# Antibody Fv design against bacterial 2-phospho-L-lactate guanylyltransferase

Target sequence: MQATSFTYDPGTRSGSVLLDDGTPVDFDAPAFDAGGLRLLRPGQRVRIETEGEGASLRITLVTLQTL

Starting Fv, numbered sequentially along each chain: VH: EVQLVESGGNLVQPGGSLRLSCEVSGFTVSDEQMSWVRQAPGQGLEWLSIIFINGLIFYAESVKDRFTISRPDSKNTLYLQMNSLRAEDTGTYFCARASYDGQFYNDVWGQGTTVTVSS VL: DIQMTQSPSSLSASVGDRVTITCQASQDISNRLNWYQQKPGKAPKLLIYGASTLQTGVSSKFSGSGSGTHFTLTISSLQPEDIATYYCQQMNGMPASFGGGTKVEIK

Predicted complex (target, then binder):
């Protein structure tokens, strides 16, 4: 699924994305590392993999949207 | 020196349209996130819209589908196109830079321009 | 959407008093909370971002604390130049939102 990067802390390698409706979803270091990125800047279009739905939605991977 | 200057506020009838301008100096408007915020007379601040560096845009529900934020490449100016204006849109409109340092915050503000929607 | 509830809506205090303003979020916003000062007829001015980080050029009389859903702004010694309305703002999700404001006056 697609989202937009919102925040990223390089010290913890964690942050958040915005879903298309503006809902924030946090991601942790394992999810960031799984995507193979060195950093995220705010406003980048990203691909996320998730588990669960609604309030239990959890990001398992964040990476840049590729061609 | 960094400066934001709004203009285009006016008296307009309900259902009318108005375009606000925010002239940016001291930085390139497309290098930062930019926001519009309004304040009705005697009331608090209301966040309206943001445009991110990559061009992604969000609106407050109260103005979604009526207002359009934009920043054409050639003018170093942020715009707010306001259509289908209502009495509750009356207020002072501020543009603001949304800077990022691990988190977002509005560090630079314009002086505001006043919009009055009245029949 | 995230609602911000600010209290009190107004307060009156003496010169030299320590003043505390609170802000409550309708959901966990981590530390993604900013504080602004607005004097009558002027634009807002950023005081604190990220709950506790003082903006460059802002007096250290202002301090912020909190995380999650409860946040405070403290003015260590109130002076006449601090007469203003103070707003909290979340930028944890979109749309962003402001608290209702706290008008601070001197007795």
């Amino acid at each position: 699924m697609q989202a937009t990067s919102f925040t990223y802390d390089p010290g913890t390698r964690s942050g958040s994305v915005l879903l298309d409706d503006g809902t924030p979803v946090d991601f942790d270091a394992p999810a960031f590392d799984a995507g193979g990125l060195r950093l995220l800047r705010p406003g980048q279009r990203v691909r996320i993999e998730t588990e669960g739905e609604g309030a239990s939605l959890r990001i398992t991977l964040v990476t840049l949207q590729t061609l | 020196e960094v400066q934001l200057v709004e203009s285009g506020g006016n008296l307009v009838q309900p259902g009318g349209s108005l375009r606000l301008s925010c002239e940016v100096s001291g930085f390139t408007v497309s290098d930062e996130q930019m926001s519009w915020v309004r304040q009705a007379p005697g009331q608090g601040l209301e966040w309206l819209s943001i445009i991110f560096i990559n061009g992604l845009i969000f609106y407050a529900e109260s103005v979604k589908d009526r207002f359009t934020i934009s920043r054409p490449d050639s003018k170093n100016t942020l715009y707010l196109q306001m259509n289908s204006l209502r009495a509750e849109d009356t207020g002072t409109y501020f543009c603001a830079r949304a800077s990022y340092d691990g988190q977002f915050y509005n560090d630079v503000w314009g002086q505001g321009t006043t919009v009055t929607v009245s029949s | 959407d995230i609602q911000m509830t600010q209290s009190p809506s107004s307060l009156s205090a003496s010169v030299g008093d320590r003043v505390t303003i609170t802000c409550q979020a309708s959901q966990d916003i981590s530390n993604r909370l900013n504080w602004y000062q607005q004097k009558p007829g002027k634009a807002p001015k950023l005081l604190i971002y990220g709950a506790s980080t003082l903006q460059t050029g802002v007096s250290s009389k202002f301090s912020g604390s909190g995380s999650g859903t409860h946040f405070t702004l403290t003015i260590s010694s109130l002076q006449p130049e601090d007469i203003a309305t103070y707003y909290c703002q979340q930028m944890n999700g979109m749309p962003a939102s402001f608290g209702g404001g706290t008008k601070v006056e001197i007795k």

All structures and binding effects here are computed predictions, and none has been tested experimentally.

## 1. VH F104W

The first candidate replaces Phe104 in CDR-H3 with tryptophan. The starting Fv cannot be placed reliably on the target, so the phenylalanine has no assignable contacts.

The candidate ranks far higher and becomes the template. Trp104 lies against target Phe6 and Pro42 and hydrogen-bonds to the Phe6 backbone. Its larger ring, which also carries a hydrogen-bond donor, probably anchors the loop at this strand.

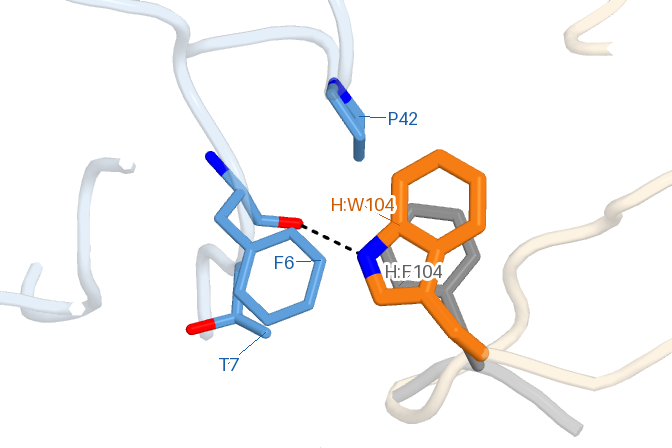
VH F104W beside target Phe6, Thr7 and Pro42, with the old side chain gray, the new one orange and target residues blue. These views use one predicted model apiece and draw its polar contacts as dashes; the text goes by what most predictions agree on, which may be fewer bonds.

## 2. VL G93D

Gly93 in CDR-L3, which only grazes target Phe6, Leu18, Gly22 and Pro24, becomes aspartate.

The modelled interface deteriorates, and the template keeps glycine. Asp93 rests on target Pro24 but finds no polar partner. A side chain may crowd this spot, or the loop may need glycine's flexibility.

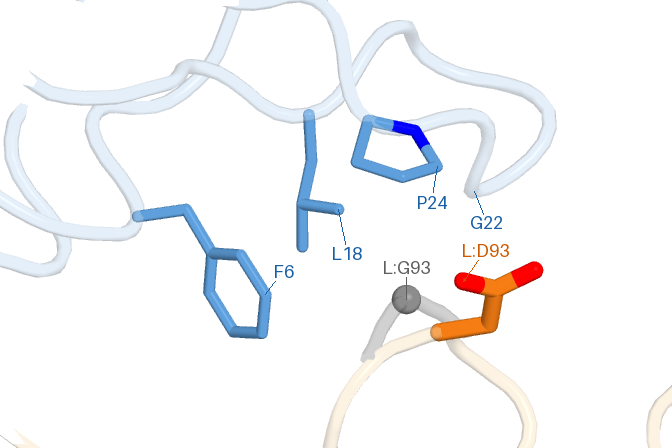
VL G93D with target Phe6, Leu18, Gly22 and Pro24.

## 3. VH F58H

Histidine replaces Phe58 in CDR-H2, whose ring covers target Leu18, Asp20, Asp21 and Gly22.

The mutation is predicted to be tolerated, without gain, and the template stays as it is. His58 retains only the contact with target Asp20, suggesting that the broader coverage of phenylalanine contributes little.

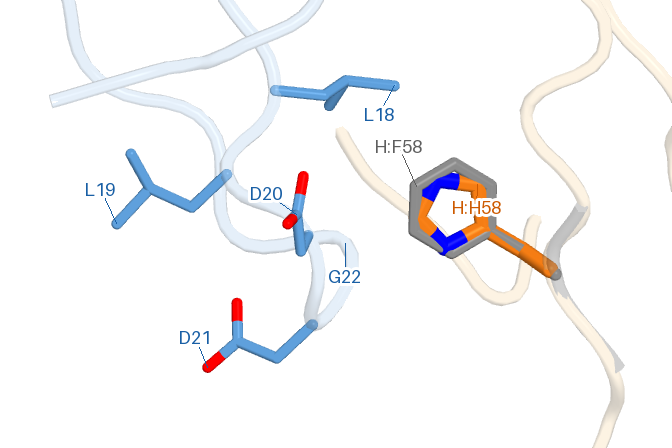
VH F58H near the target stretch from Leu18 to Gly22.

## 4. VH F58G

This candidate removes the Phe58 side chain that meets target Leu18 and the Asp20 to Gly22 turn.

It ranks level with the template and is not adopted. Gly58 makes no lasting contact, VH Leu56 reaches target Leu18, and VL Met94 loses target Phe6. The ring appears dispensable here, perhaps partly because a neighbour can cover Leu18.

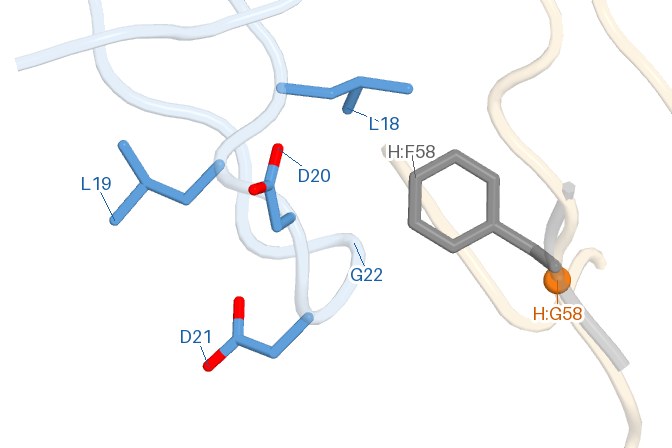
VH F58G with target Leu18, Leu19, Asp20, Asp21 and Gly22.

## 5. VH W104Y

Tyrosine takes the place of Trp104, which touches target Phe6 and Pro42 and bonds to the Phe6 backbone.

The candidate ranks lower, so tryptophan stays. Tyr104 keeps both interactions with Phe6 but trades Pro42 for target Thr7. VH Asn54 loses hydrogen bonds to target Thr4 and Gly43, although VL Arg32 gains a salt bridge to target Asp26. The smaller ring probably spans Phe6 and Pro42 less well.

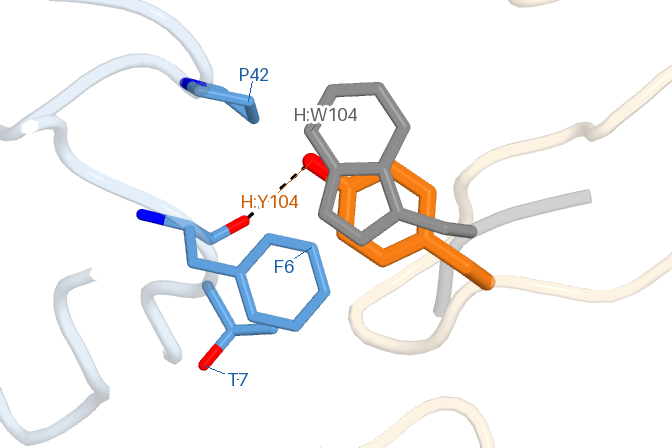
VH W104Y with target Phe6, Thr7 and Pro42.

## 6. VH Y100R

Tyr100 in CDR-H3 sits against target Thr7 and Pro42 and hydrogen-bonds to the backbone of target Tyr8. Here it becomes arginine.

The ranking is essentially unchanged, and the template keeps tyrosine. Arg100 has no persistent partner, and VH Phe52 and Phe58 lose target Phe6 and Leu18, respectively. VL Arg32 gains a hydrogen bond to target Ser16 and a salt bridge to Asp26, which may offset these losses.

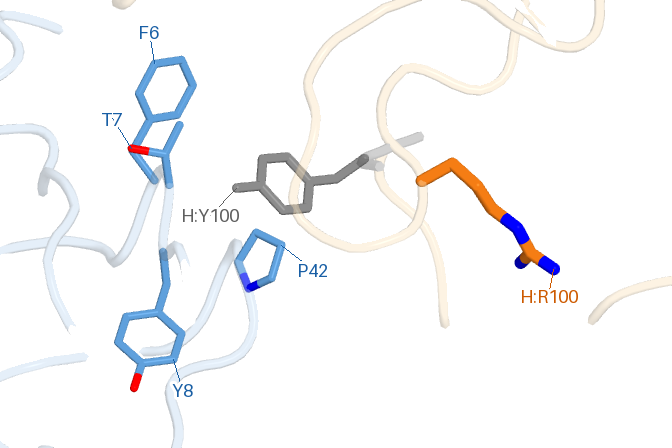
VH Y100R with target Phe6, Thr7, Tyr8 and Pro42.

## 7. VH Y100S

Serine replaces the same tyrosine, removing the ring that meets target Thr7, Pro42 and the Tyr8 backbone.

The predicted effect is neutral, and the mutation is not carried forward. Ser100 merely brushes target Phe6 and Pro42, while VL Arg32 again pairs with target Asp26. This template seems able to spare the tyrosine, possibly through that compensation.

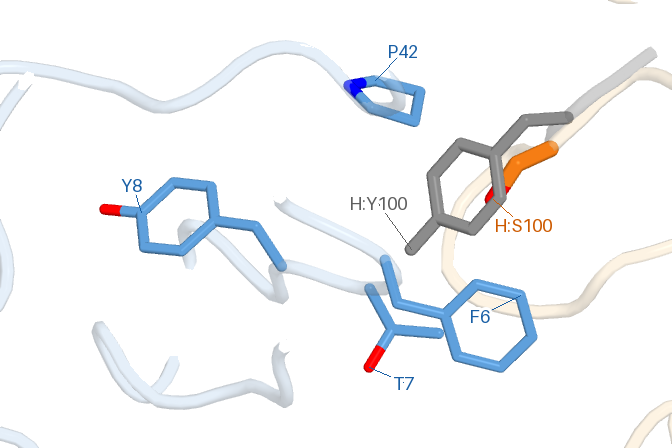
VH Y100S with target Phe6, Thr7, Tyr8 and Pro42.

## 8. VL G93I

Isoleucine is introduced at Gly93, which lies in light contact with target Phe6, Leu18, Gly22 and Pro24.

This is predicted to destabilize the complex, and glycine is retained. Ile93 leans on target Pro24, as aspartate does. Since charged and hydrophobic replacements both rank lower, limited space or backbone geometry is a likelier cause than polarity.

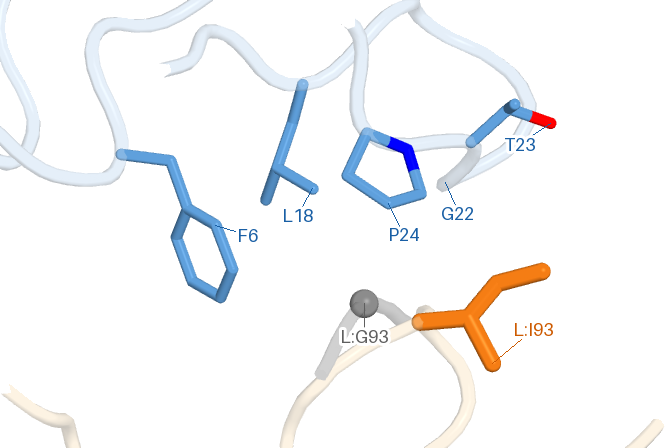
VL G93I with target Phe6, Leu18, Gly22, Thr23 and Pro24.

## 9. VH D31V

Asp31 in CDR-H1, which has no consistent contact with the target, becomes valine.

The candidate ranks alongside the template, which is unchanged. Val31 also stays clear of the target, so the swap in chemistry probably has nothing to act on.

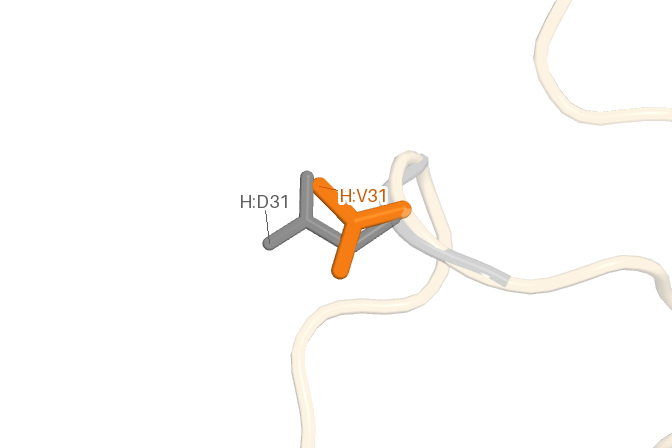
VH D31V, with no target residue close enough to be drawn.

## 10. VL M94L

Leucine replaces Met94 in CDR-L3. The methionine touches target Phe6, and its backbone hydrogen-bonds to that of target Gly22.

The modelled interface improves, and this candidate becomes the template. Leu94 keeps the backbone bond and settles against target Leu18. CDR-H2 contacts also shift: VH Phe52 trades target Leu18 for Pro42, VH Leu56 gains target Arg45, and VH Phe58 gains target Thr4, while VH Asn54 gives up some hydrogen bonding. A compact, branched side chain may fit this hydrophobic patch better.

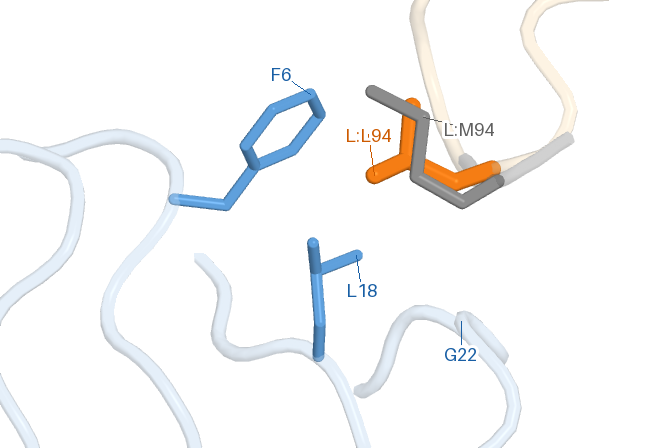
VL M94L with target Phe6, Leu18 and Gly22.

## 11. VL R32I

In the current template, Arg32 of CDR-L1 forms a salt bridge with target Asp26. This candidate makes it isoleucine.

The mutation is predicted to be highly damaging, so arginine stays. Ile32 scarcely reaches target Thr7, and VH Phe58 loses target Thr4. A short, nonpolar side chain cannot pair with the aspartate, which likely explains the drop.

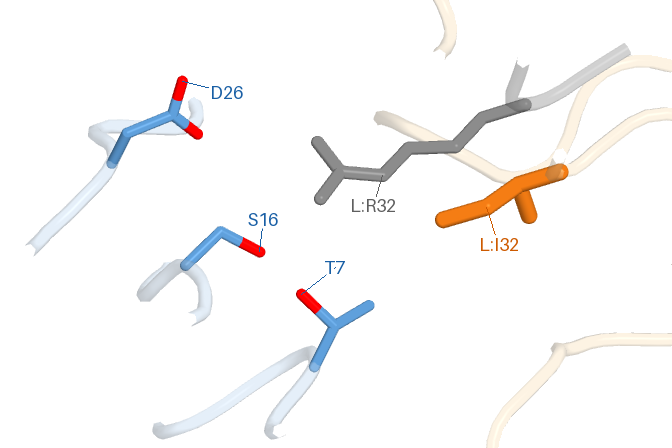
VL R32I with target Thr7, Ser16 and Asp26.

## 12. VL R32Y

Tyrosine is substituted for Arg32, the salt-bridge partner of target Asp26.

The candidate ranks far lower and is set aside. Its placement is too uncertain to read contacts from. Taken with isoleucine, the result suggests that a positive charge matters here and that an aromatic ring with a hydroxyl is no substitute.

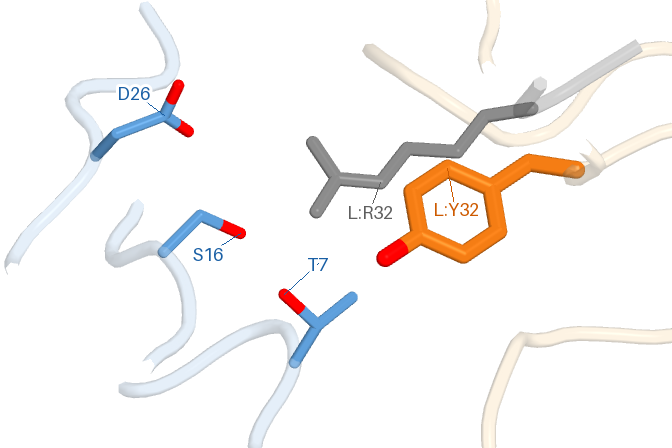
VL R32Y with target Thr7, Ser16 and Asp26.

## 13. VL L94F

Leu94, which contacts target Leu18 and bonds to the Gly22 backbone, becomes phenylalanine.

The modelled interface deteriorates sharply, and the template keeps leucine. Phe94 touches target Phe6 and Leu18, but the backbone bond is gone. CDR-H2 rearranges too, with VH Phe52 returning from target Pro42 to Leu18 and VH Leu56 losing target Arg45. The bulky ring probably pushes CDR-L3 out of position.

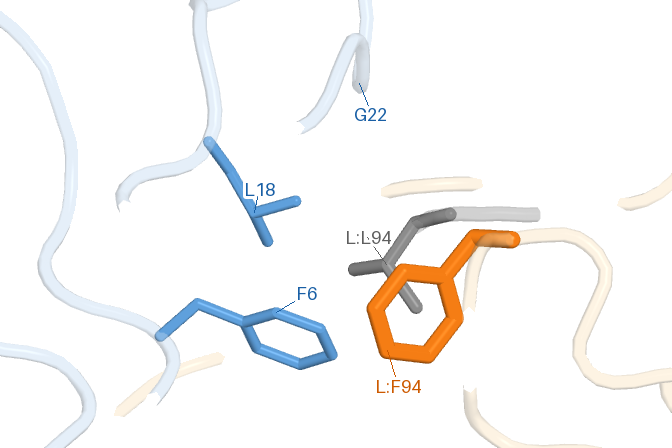
VL L94F with target Phe6, Leu18 and Gly22.

## 14. VL N92K

Lysine replaces Asn92 in CDR-L3, which makes only glancing contact with target Phe6 and Pro24.

The mutation is predicted to be advantageous and joins the template. Lys92 lies along target Pro24 and forms a salt bridge with Asp26, while VL Arg32 now rests on target Thr7. Lysine likely suits the site because its hydrocarbon stem can cover the proline while its amine reaches the acid.

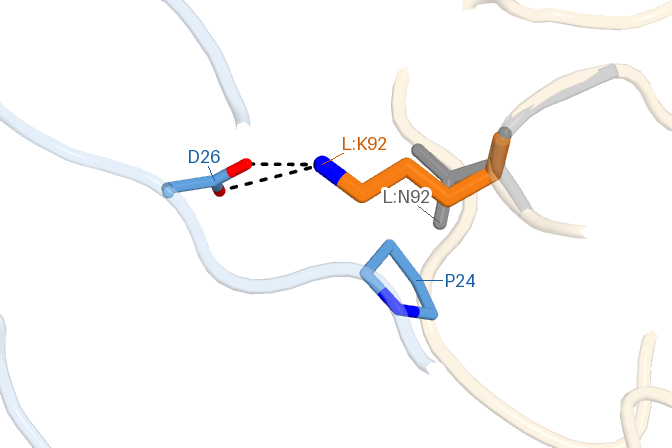
VL N92K with target Pro24 and Asp26.

## 15. VL L94R

In this template, Leu94 touches both target Phe6 and Leu18 and retains its backbone bond to Gly22. The candidate puts arginine there.

It ranks far lower, so leucine remains. No reliable binding arrangement emerges. A long, charged side chain is presumably hard to bury against these hydrophobic residues.

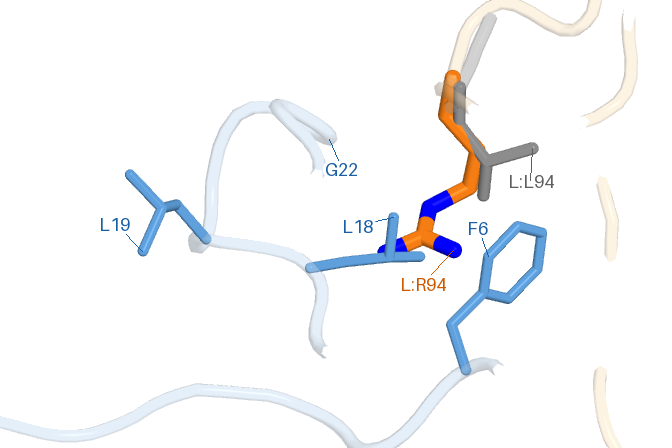
VL L94R laid onto the template's pose, with target Phe6, Leu18, Leu19 and Gly22.

## 16. VH Y100L

Tyr100, still against target Thr7 and Pro42 and bonded to the Tyr8 backbone, becomes leucine.

This is predicted to destabilize the complex strongly, and tyrosine is kept. Leu100 holds only Pro42, and CDR-H2 loses contacts with target Thr4, Pro42 and Arg45. The missing hydrogen bond cannot be the whole reason, because arginine and serine also lack it and are tolerated. Those candidates use an earlier template, so either the new context or leucine's shape may be responsible.

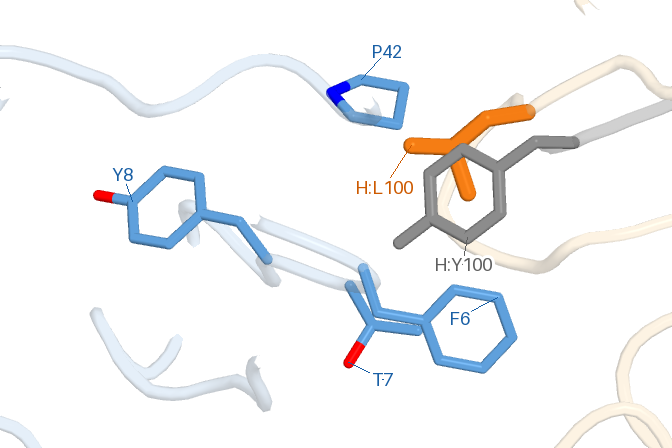
VH Y100L with target Phe6, Thr7, Tyr8 and Pro42.

## 17. VH W104A

Alanine replaces Trp104, removing the ring that meets target Phe6 and Pro42 and bonds to the Phe6 backbone.

The candidate ranks far below the template and is dropped. Ala104 only skims target Phe6 and Thr7, and VH Leu56 and Phe58 lose contacts. New contacts from VH Gln33 to target Pro42 and from VH Tyr100 to target Tyr8 do not make up for this, supporting the idea that tryptophan is an anchor.

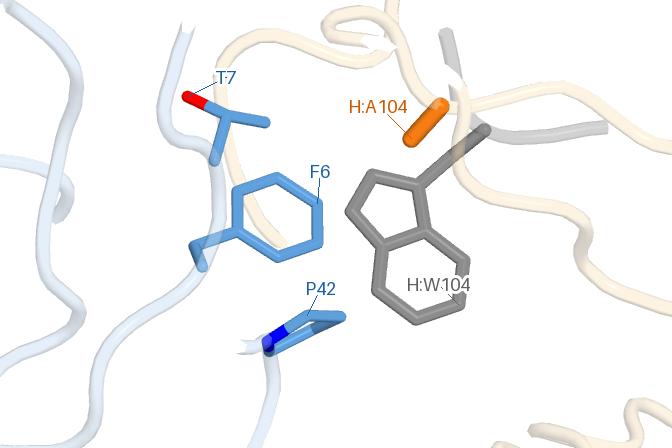
VH W104A with target Phe6, Thr7 and Pro42.

## 18. VH N54S

Asn54 in CDR-H2, which hydrogen-bonds to the backbone of target Gly43, becomes serine.

The change is predicted to be tolerated, with no clear benefit, and the template keeps asparagine. Ser54 also bonds to that backbone, so either small polar residue appears sufficient.

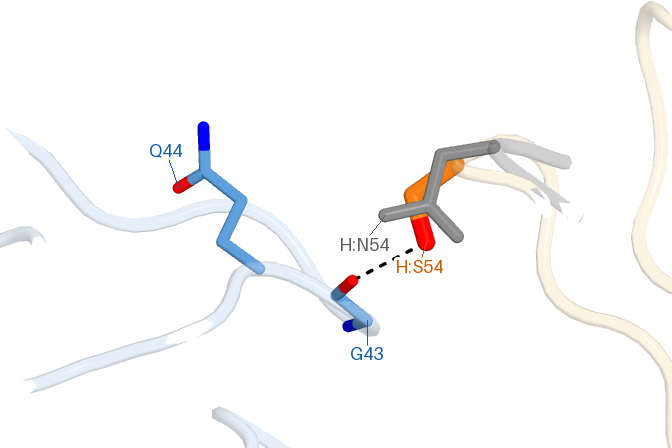
VH N54S with target Gly43 and Gln44.

## Final design and target preferences

The best design carries VH F104W, VL M94L and VL N92K. It ranks far higher than the starting Fv, and its interface is predicted with confidence.

Final sequences: VH: EVQLVESGGNLVQPGGSLRLSCEVSGFTVSDEQMSWVRQAPGQGLEWLSIIFINGLIFYAESVKDRFTISRPDSKNTLYLQMNSLRAEDTGTYFCARASYDGQWYNDVWGQGTTVTVSS VL: DIQMTQSPSSLSASVGDRVTITCQASQDISNRLNWYQQKPGKAPKLLIYGASTLQTGVSSKFSGSGSGTHFTLTISSLQPEDIATYYCQQMKGLPASFGGGTKVEIK

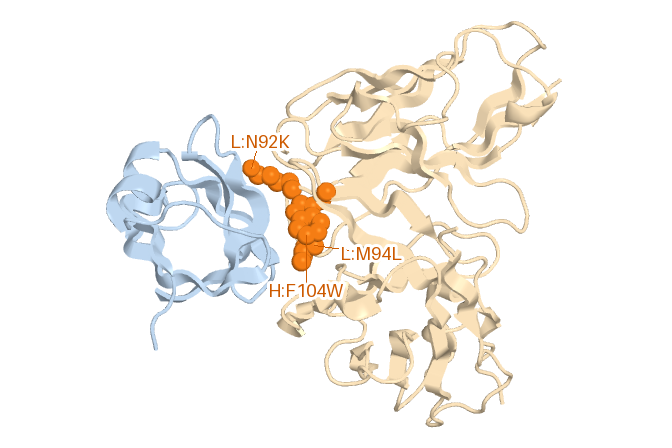
The final complex, with the target pale blue, the Fv pale orange and side chains that differ from the start as orange spheres.

The predictions favor hydrophobic coverage of target Phe6, Leu18 and Pro42, supported by backbone hydrogen bonds. Tryptophan at VH 104 spans Phe6 and Pro42 and outranks phenylalanine, tyrosine and alanine. VL 94 does best with leucine, which meets Phe6 and Leu18 while preserving the bond to Gly22. Near target Asp26, the models prefer long, positive side chains: arginine at VL 32 and lysine at VL 92.

Tyrosine is the safest choice at VH 100, and asparagine or serine serves at VH 54. VH 58 and VH 31 accept the replacements tried. The predictions argue against shrinking VH Trp104, replacing VL Gly93, removing the charge at VL 32, placing an aromatic or charged residue at VL 94, and using leucine at VH 100.